# A helical minibinder against FliN

A proline sits at the heart of this site on FliN, the flagellar motor switch protein of Dyella, where an aspartate-rich loop runs into strands bearing hydrophobic side chains.

Target sequence: MNEDTVAAEAIATKTQAPEVHPLIKRNLSLLGHVNVALDVVVGQANVSVDRLFSLTKGDVVTLDADMDAPVAIRLDGKIVAMGYLVAVGDQFGVKISEIL

Starting minibinder: MERIRRAAERVLRQARRELPGPAFRRFQRNADRLMRIHREMYEEQGIPEDEVLEIAERSFADLRRRALAAL

Structure prediction before any mutation:
């Protein structure tokens, strides 16, 4: 069965005449209290295997992203928005610039 | 993707004229990252090219504005 995320797009097959039960497809706004987790990946580092085995506590590995880099916001591996990192008090936040 | 790449190239040419060398190099790295994100939207997630192009045009313009504001 197609797995629908809570990302508000209802996925119904055309066999829904035989048929998705009406209780299952009621109203996505009723799911508004369900929590989902968003992931934000800020960067990657490419290191040689030799460098990897040479790493010790305290070393710094540079990521491939500048501090002002655009980031993708993902739900279950899929990009759902774009933005950039900001500070929110003592925490990171992501300021949304595009929503898919 | 060719349309999206051409949009990025236009903004890169404009930014090259407007930004000092270090700022332009940072802008170029951020633009390359945007291109990777837009490519994934189109090629992996199947978002229609016209929709990705609209996002790309706004994203590159925003990147340019942010780079200029940081001078």
């Amino acid at each position: 069965m197609n797995e629908d995320t809570v990302a508000a797009e209802a996925i119904a097959t055309k066999t829904q005449a035989p048929e998705v039960h009406p209780l299952i497809k009621r109203n996505l706004s009723l799911l508004g209290h369900v929590n989902v987790a968003l992931d934000v990946v800020v960067g990657q580092a490419n290191v040689s295997v030799d460098r990897l085995f040479s790493l010790t506590k305290g070393d710094v590995v540079t990521l491939d992203a500048d501090m002002d880099a655009p980031v993708a916001i993902r739900l279950d591996g899929k990009i759902v928005a774009m933005g950039y990192l900001v500070a929110v008090g003592d925490q990171f936040g992501v300021k949304i610039s595009e929503i898919l | 993707m060719e349309r999206i790449r051409r949009a990025a190239e236009r903004v890169l040419r404009q930014a090259r004229r407007e930004l000092p060398g270090p700022a332009f190099r940072r802008f170029q790295r951020n633009a390359d990252r945007l291109m990777r994100i837009h490519r994934e939207m189109y090629e992996e997630q199947g978002i229609p090219e016209d929709e990705v192009l609209e996002i790309a045009e706004r994203s590159f313009a925003d990147l340019r504005r942010r780079a200029l504001a940081a001078l």

All structures here were computed, and every statement about binding is a prediction drawn from a modeled interface, not a measurement.

The binder's second helix lay across that proline, the target's Pro70, reaching from Asp64, Asp66 and Asp68 in the loop to Ile79 and Met82 on the strands. Its third helix met the target's Tyr84, Glu98 and Leu100. Each trial edited the best design so far, called the parent sequence.

## The second helix and its neighbors

Trial 1 changed Phe27 to Ala and His38 to Leu, which in silico raised affinity. Neither second-helix position held a steady target contact afterward, although His38 had grazed the target's Met82. Binder Leu34 shifted from the target's Pro70 to Met82, and binder Arg33 lost its hydrogen bond to the target's Val42 backbone. These contacts did not readily explain the gain. Both edits were carried forward.

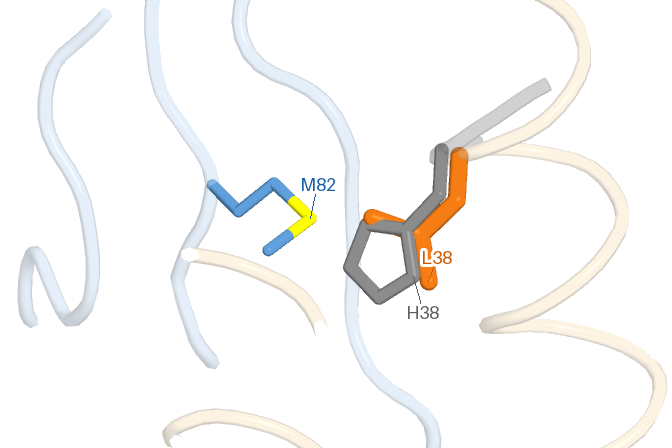
His38 to Leu beside the target's Met82, with the old side chain gray, the new one orange and the target blue. In every panel, a dashed line is a polar contact in that particular model; a bond that most other predictions lack is treated as absent in the text.

Trial 2 set Arg36 to Asn and Ser59 to Tyr against the new parent sequence, and predicted binding was far weaker. Position 36 lost its salt bridge to the target's Asp64. On the third helix, Tyr59 reached much further than serine had, covering the target's Pro70, Met82, Tyr84 and Glu98 and hydrogen bonding to Ser97, while binder Leu34 left Met82. Lost charge, crowding or both may have outweighed the added contacts.

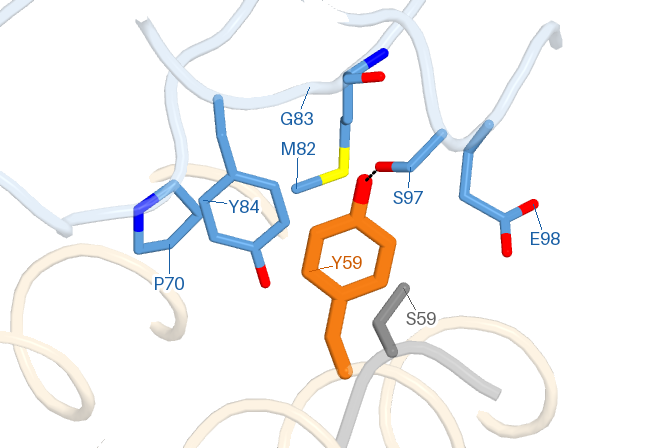
Ser59 to Tyr among the target's Pro70, Met82, Tyr84, Ser97 and Glu98.

The trial 3 variant, Arg33 to Asn with Leu34 to Phe, was expected to bind far less tightly than the parent sequence. It could not be placed reliably on FliN. Arg33 had paired with the target's Asp64 and hydrogen bonded to the Val41 and Pro70 backbone, a span probably beyond a short, neutral asparagine. Phenylalanine may also have been too bulky where leucine had met the target's Met82.

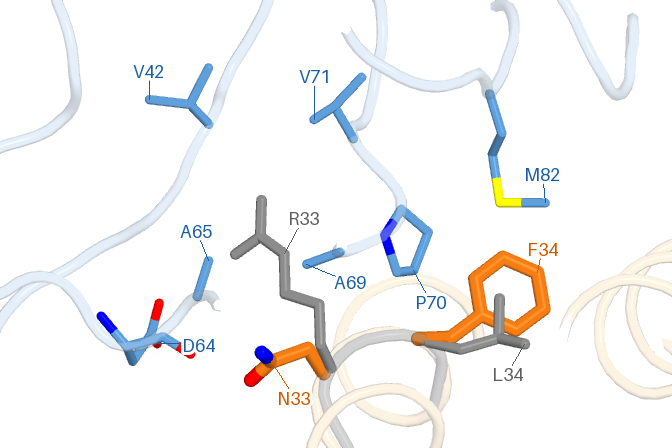
Arg33 to Asn and Leu34 to Phe, overlaid on the parent pose near the target's Asp64, Pro70 and Met82.

## Along the acidic loop

In trial 4, modeling suggested that Arg29 to Phe and Glu40 to Asp cost the binder much of its affinity. Phe29 lay against the target's Asp64, Ala65 and Asp66, but without arginine's salt bridge to Asp66, and binder Asn30 lost its hydrogen bond to the target's Asp68. Asp40 kept the contacts with the target's Arg74 and Ile79, so I suspected the changes at the loop, though neither edit was tested alone.

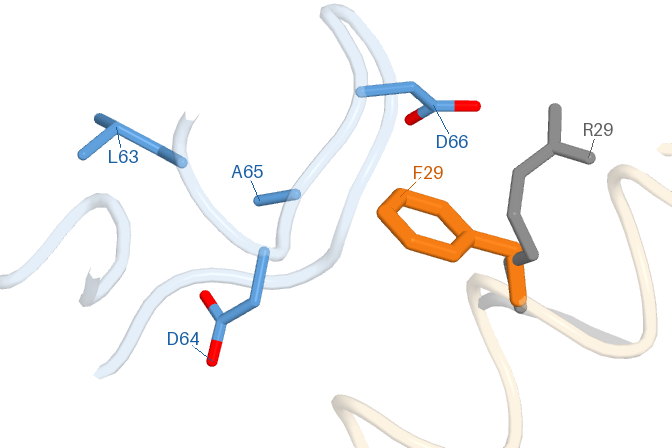
Arg29 to Phe beside the target's Asp64, Ala65 and Asp66.

Arg26 to Lys and Ile55 to Pro, in trial 5, were predicted to disfavor binding strongly. No dependable complex emerged. Arg26 had formed salt bridges with the target's Asp66 and Asp68, and lysine keeps the charge without the broad guanidinium group. Proline, replacing an isoleucine that rested on the target's Glu98, could have distorted the third helix.

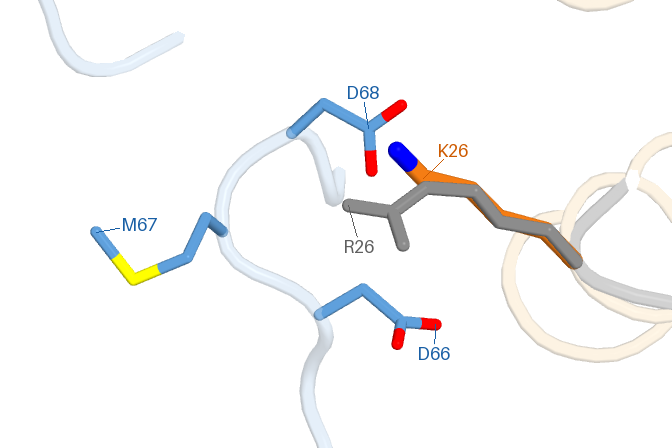
Arg26 to Lys, overlaid on the parent pose near the target's Asp66 and Asp68.

Trial 6 made Arg33 to Ala and Arg36 to Trp, which in silico lowered affinity sharply. Both arginines had paired with the target's Asp64, and neither replacement could offer it a positive charge. That plausibly explained why the binder's position became uncertain.

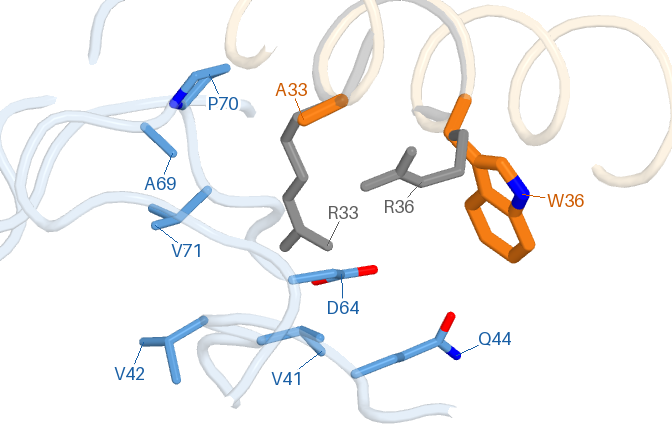
Arg33 to Ala and Arg36 to Trp, overlaid on the parent pose near the target's Val41, Asp64 and Pro70.

Trial 7 compared Arg26 to Leu and Arg36 to Tyr with the parent sequence, and computed binding was much weaker. The variant found no convincing placement. It lacked the arginines that had faced the target's Asp66 and Asp68 from position 26 and Asp64 from position 36, presumably leaving the helix poorly matched to an acidic surface.

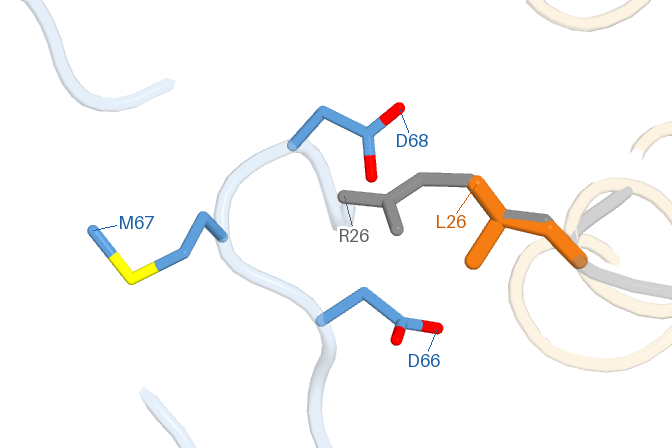
Arg26 to Leu, overlaid on the parent pose near the target's Asp66 and Asp68.

## Between the loop and the strands

With Arg26 to Lys and Met41 to Ile, the trial 8 variant was expected to bind far less tightly. Its docking was unresolved. Flexible Met41 had fitted among the target's Ile79, Met82 and Leu100, where a shorter, branched isoleucine might not reach. Lys26 had also appeared in trial 5, however, so either conservative-looking edit could have been responsible.

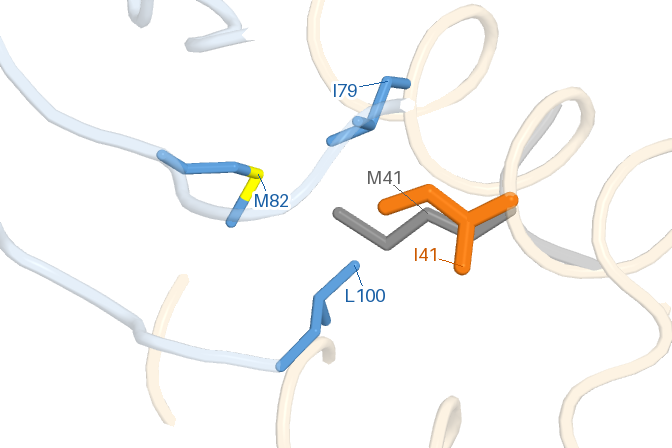
Met41 to Ile, overlaid on the parent pose among the target's Ile79, Met82 and Leu100.

Modeling of trial 9, Asn30 to Tyr and Ile55 to Phe, suggested a large loss of affinity. Asn30 had hydrogen bonded to the target's Asp68 while tucked against Ala69 and Pro70, and Ile55 had touched its Glu98. Aromatic rings may have overfilled these spaces, but the model was too uncertain to show new contacts.

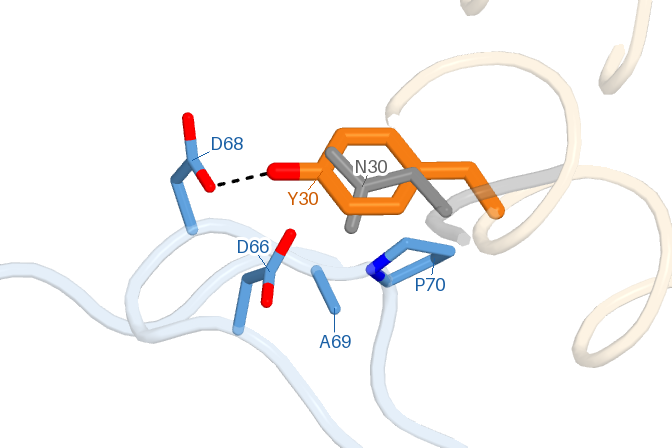
Asn30 to Tyr beside the target's Asp68, Ala69 and Pro70.

In trial 10, Arg26 to Ile and Arg58 to Leu were predicted to disfavor binding, though less severely. The new side chains still touched the target's Asp66 and Glu98, respectively, but the salt bridges at both positions were gone. Binder Arg33 regained its bond to the target's Val42 backbone. Nonpolar contact seemed an incomplete substitute for charge pairing.

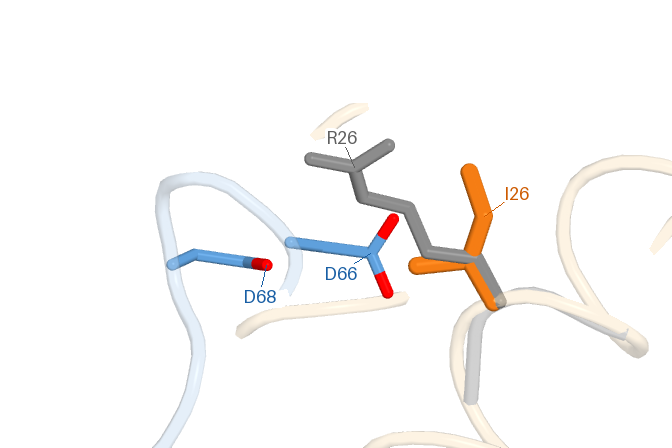
Arg26 to Ile near the target's Asp66 and Asp68, with the old binder overlaid on the new pose.

Trial 11 introduced Arg26 to Glu and Asn30 to Tyr, and in silico affinity fell steeply. There was no trustworthy bound arrangement. Glutamate would probably be repelled by the target's Asp66 and Asp68, arginine's former partners, while tyrosine again replaced a compact hydrogen bond donor.

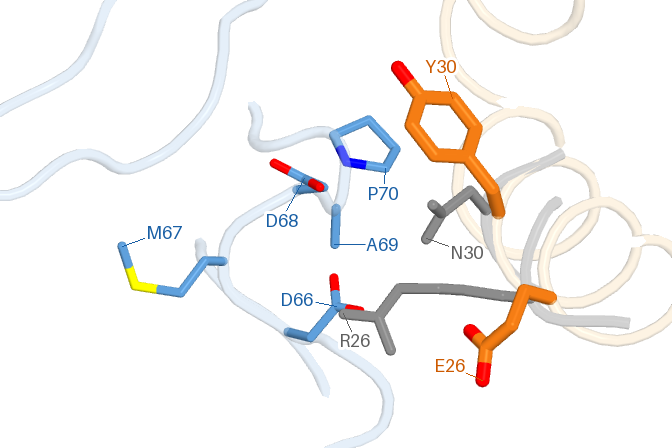
Arg26 to Glu and Asn30 to Tyr near the target's Asp66, Asp68 and Pro70.

Trial 12 put Asn30 to Trp and Ser59 to Tyr against the parent sequence, and modeled binding was far weaker. Trp30 lay on the target's Asp68 and Pro70 without asparagine's hydrogen bond. Tyr59 repeated its broad contacts from trial 2, and binder Leu34 again left the target's Met82. Binder Arg36 gained a hydrogen bond to the target's Gln44, but extra contacts apparently did not amount to a better fit.

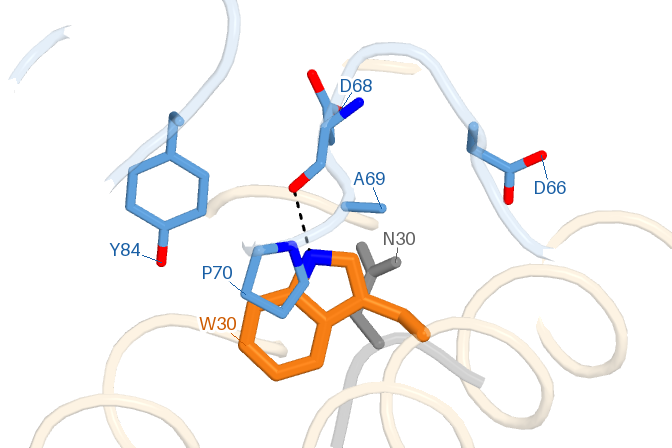
Asn30 to Trp beside the target's Asp68, Ala69 and Pro70.

The trial 13 variant, Arg29 to Tyr with Ile55 to Ala, was expected to bind much less tightly. Its orientation was poorly defined, perhaps because the edits removed the charge facing the target's Asp66 and most of the side chain resting on its Glu98. The parent sequence remained that of trial 1.

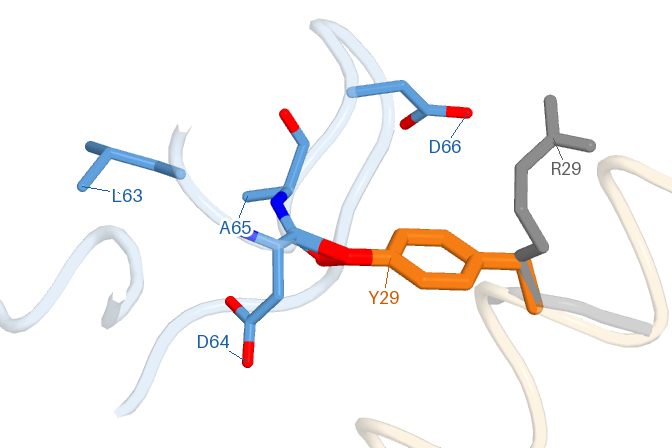
Arg29 to Tyr beside the target's Asp64, Ala65 and Asp66.

## Around the target's Pro70, Met82 and Tyr84

In trial 14, modeling suggested that the binder gained affinity with Gly21 to Pro and Leu34 to Ala. Leucine had leaned on the target's Met82, whereas alanine just brushed Pro70. Binder Arg33 and Arg66 gained hydrogen bonds to the target's backbone at Val42 and Asp68, respectively. A smaller side chain may have let the helices settle, or Pro21, which made no lasting target contact, may have stiffened the start of the second helix. Both edits were kept.

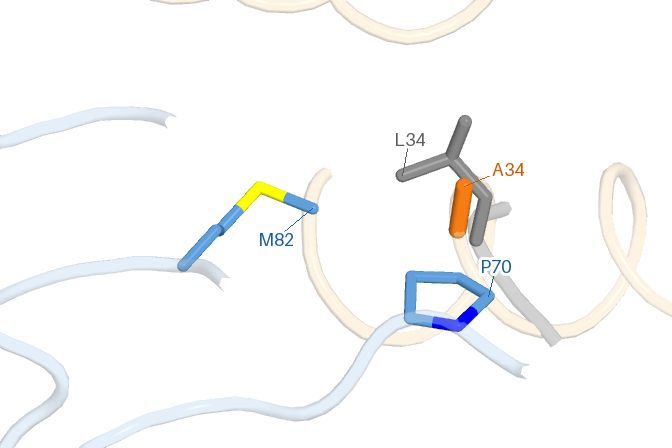
Leu34 to Ala beside the target's Pro70 and Met82.

Ile37 to Gln and Arg58 to His, in trial 15, were predicted to weigh heavily against binding. Ile37 had covered the target's Pro70, Val71, Ala72 and Met82. Glutamine still touched the last two and hydrogen bonded to the Pro70 backbone, but burying an amide there was probably costly. His58 stayed against the target's Glu98 without the salt bridge.

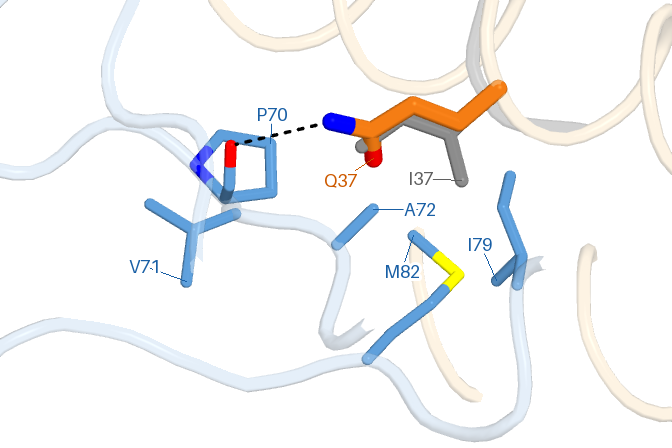
Ile37 to Gln among the target's Pro70, Val71, Ala72 and Met82.

Trial 16 made Met41 to Glu and Asp62 to Phe, which in silico greatly reduced affinity. No credible binding mode remained. Glutamate would have brought a charge into methionine's hydrophobic seat among the target's Ile79, Met82 and Leu100, a likely penalty. The effect of Phe62, where aspartate had skimmed the target's Tyr84, could not be separated out.

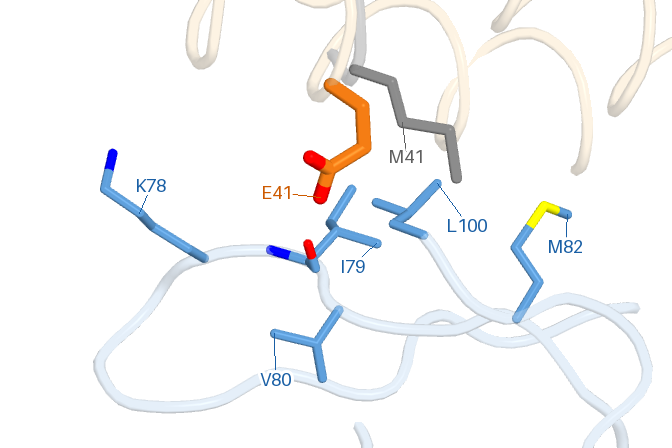
Met41 to Glu, overlaid on the parent pose among the target's Ile79, Met82 and Leu100.

Trial 17 compared Arg33 to Ser and Gln45 to Glu with the parent sequence, and predicted binding was much weaker. Serine still touched the target's Pro70 but lost arginine's backbone hydrogen bonds and the salt bridge to Asp64. Glu45 kept contact with the target's Lys78 and the Ile79 backbone bond, while losing its packing against Ile79. The dismantled arginine network looked the likelier cause.

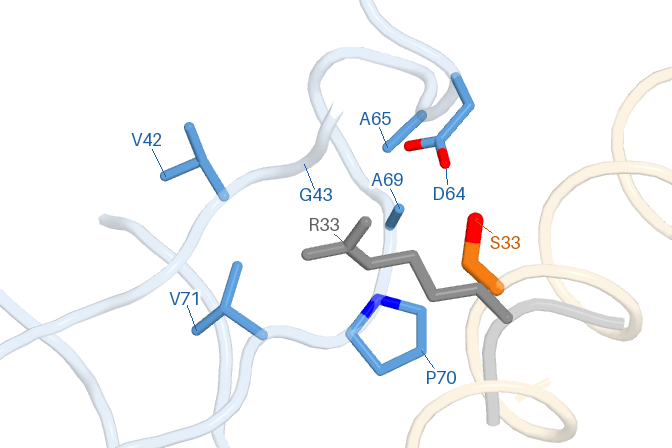
Arg33 to Ser near the target's Val42, Asp64 and Pro70.

With Ile4 to Val and Asp62 to Leu, the trial 18 variant was expected to bind more tightly than the parent sequence. Leu62, on the third helix, settled against the target's Tyr84, which aspartate had scarcely reached. A nonpolar side chain suits an aromatic ring, making this the likelier source of the gain, since position 4 on the first helix had no stable target contact before or after. Both edits were carried forward.

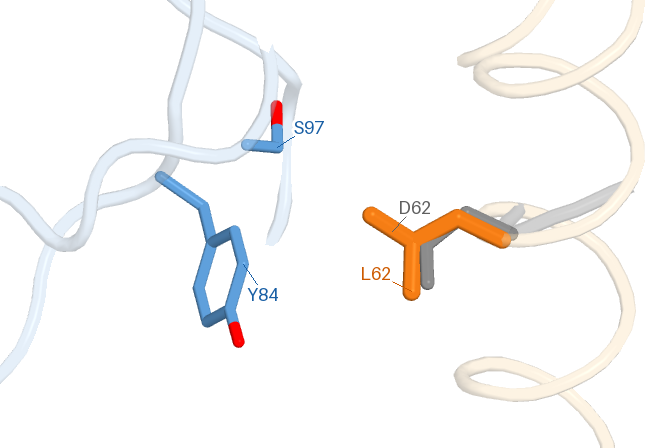
Asp62 to Leu beside the target's Tyr84 and Ser97.

In trial 19, modeling suggested a large loss of affinity upon Ala34 to Leu and Leu62 to Asp. Leu34 returned to the target's Met82, and Asp62 hydrogen bonded to its Tyr84 in place of leucine's packing. Because binder Pro21 and Val4 were retained, this double reversal showed that Ala34, Leu62 or both mattered in the model, without dividing the credit.

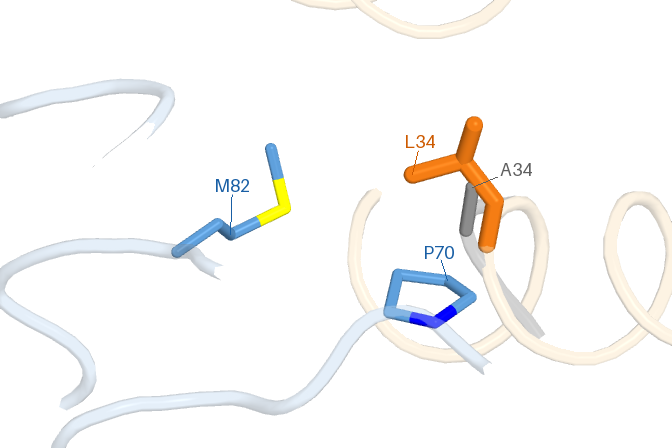
Ala34 to Leu beside the target's Pro70 and Met82.

## The whole interface

The best design came from trial 18 and was predicted to bind far better than the start, with a confidently modeled interface. It carried Ile4 to Val, Gly21 to Pro, Phe27 to Ala, Leu34 to Ala, His38 to Leu and Asp62 to Leu.

Final sequence: MERVRRAAERVLRQARRELPPPAFRRAQRNADRAMRILREMYEEQGIPEDEVLEIAERSFALLRRRALAAL

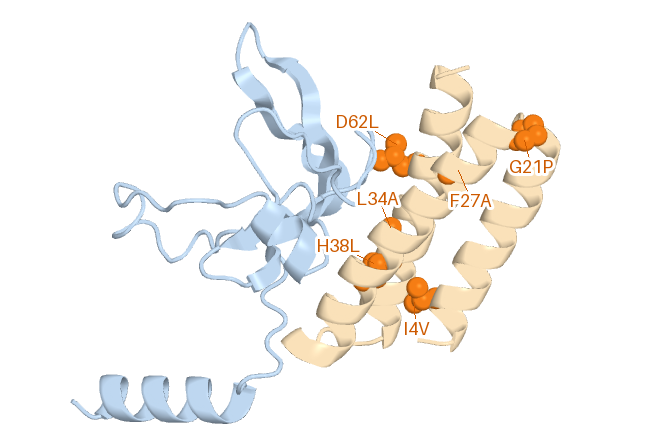
The final complex, with the target pale blue, the binder pale orange and side chains that differ from the start as orange spheres.

Since the edits came in pairs, preferences at single positions remain inferences. Facing FliN's acidic loop, the predictions favor arginines at binder positions 26, 29, 33 and 36, with Arg33 also reaching the target's backbone, and a compact Asn30. Over the strands they favor hydrophobic Ile37 and Met41 around the target's Met82, a small residue at 34, and Leu62 against the target's Tyr84. At the margins, binder Glu40 and Arg58 paired with the target's Arg74 and Glu98, and binder Gln45 bonded to the target's Ile79 backbone.

The predictions argue against removing or reversing the positive charges, putting polar groups at binder positions 37 or 41, and crowding 30, 34 or 59 with aromatic rings, even where a ring adds contacts. They also favor keeping Ile55, as every variant that replaced it fared far worse.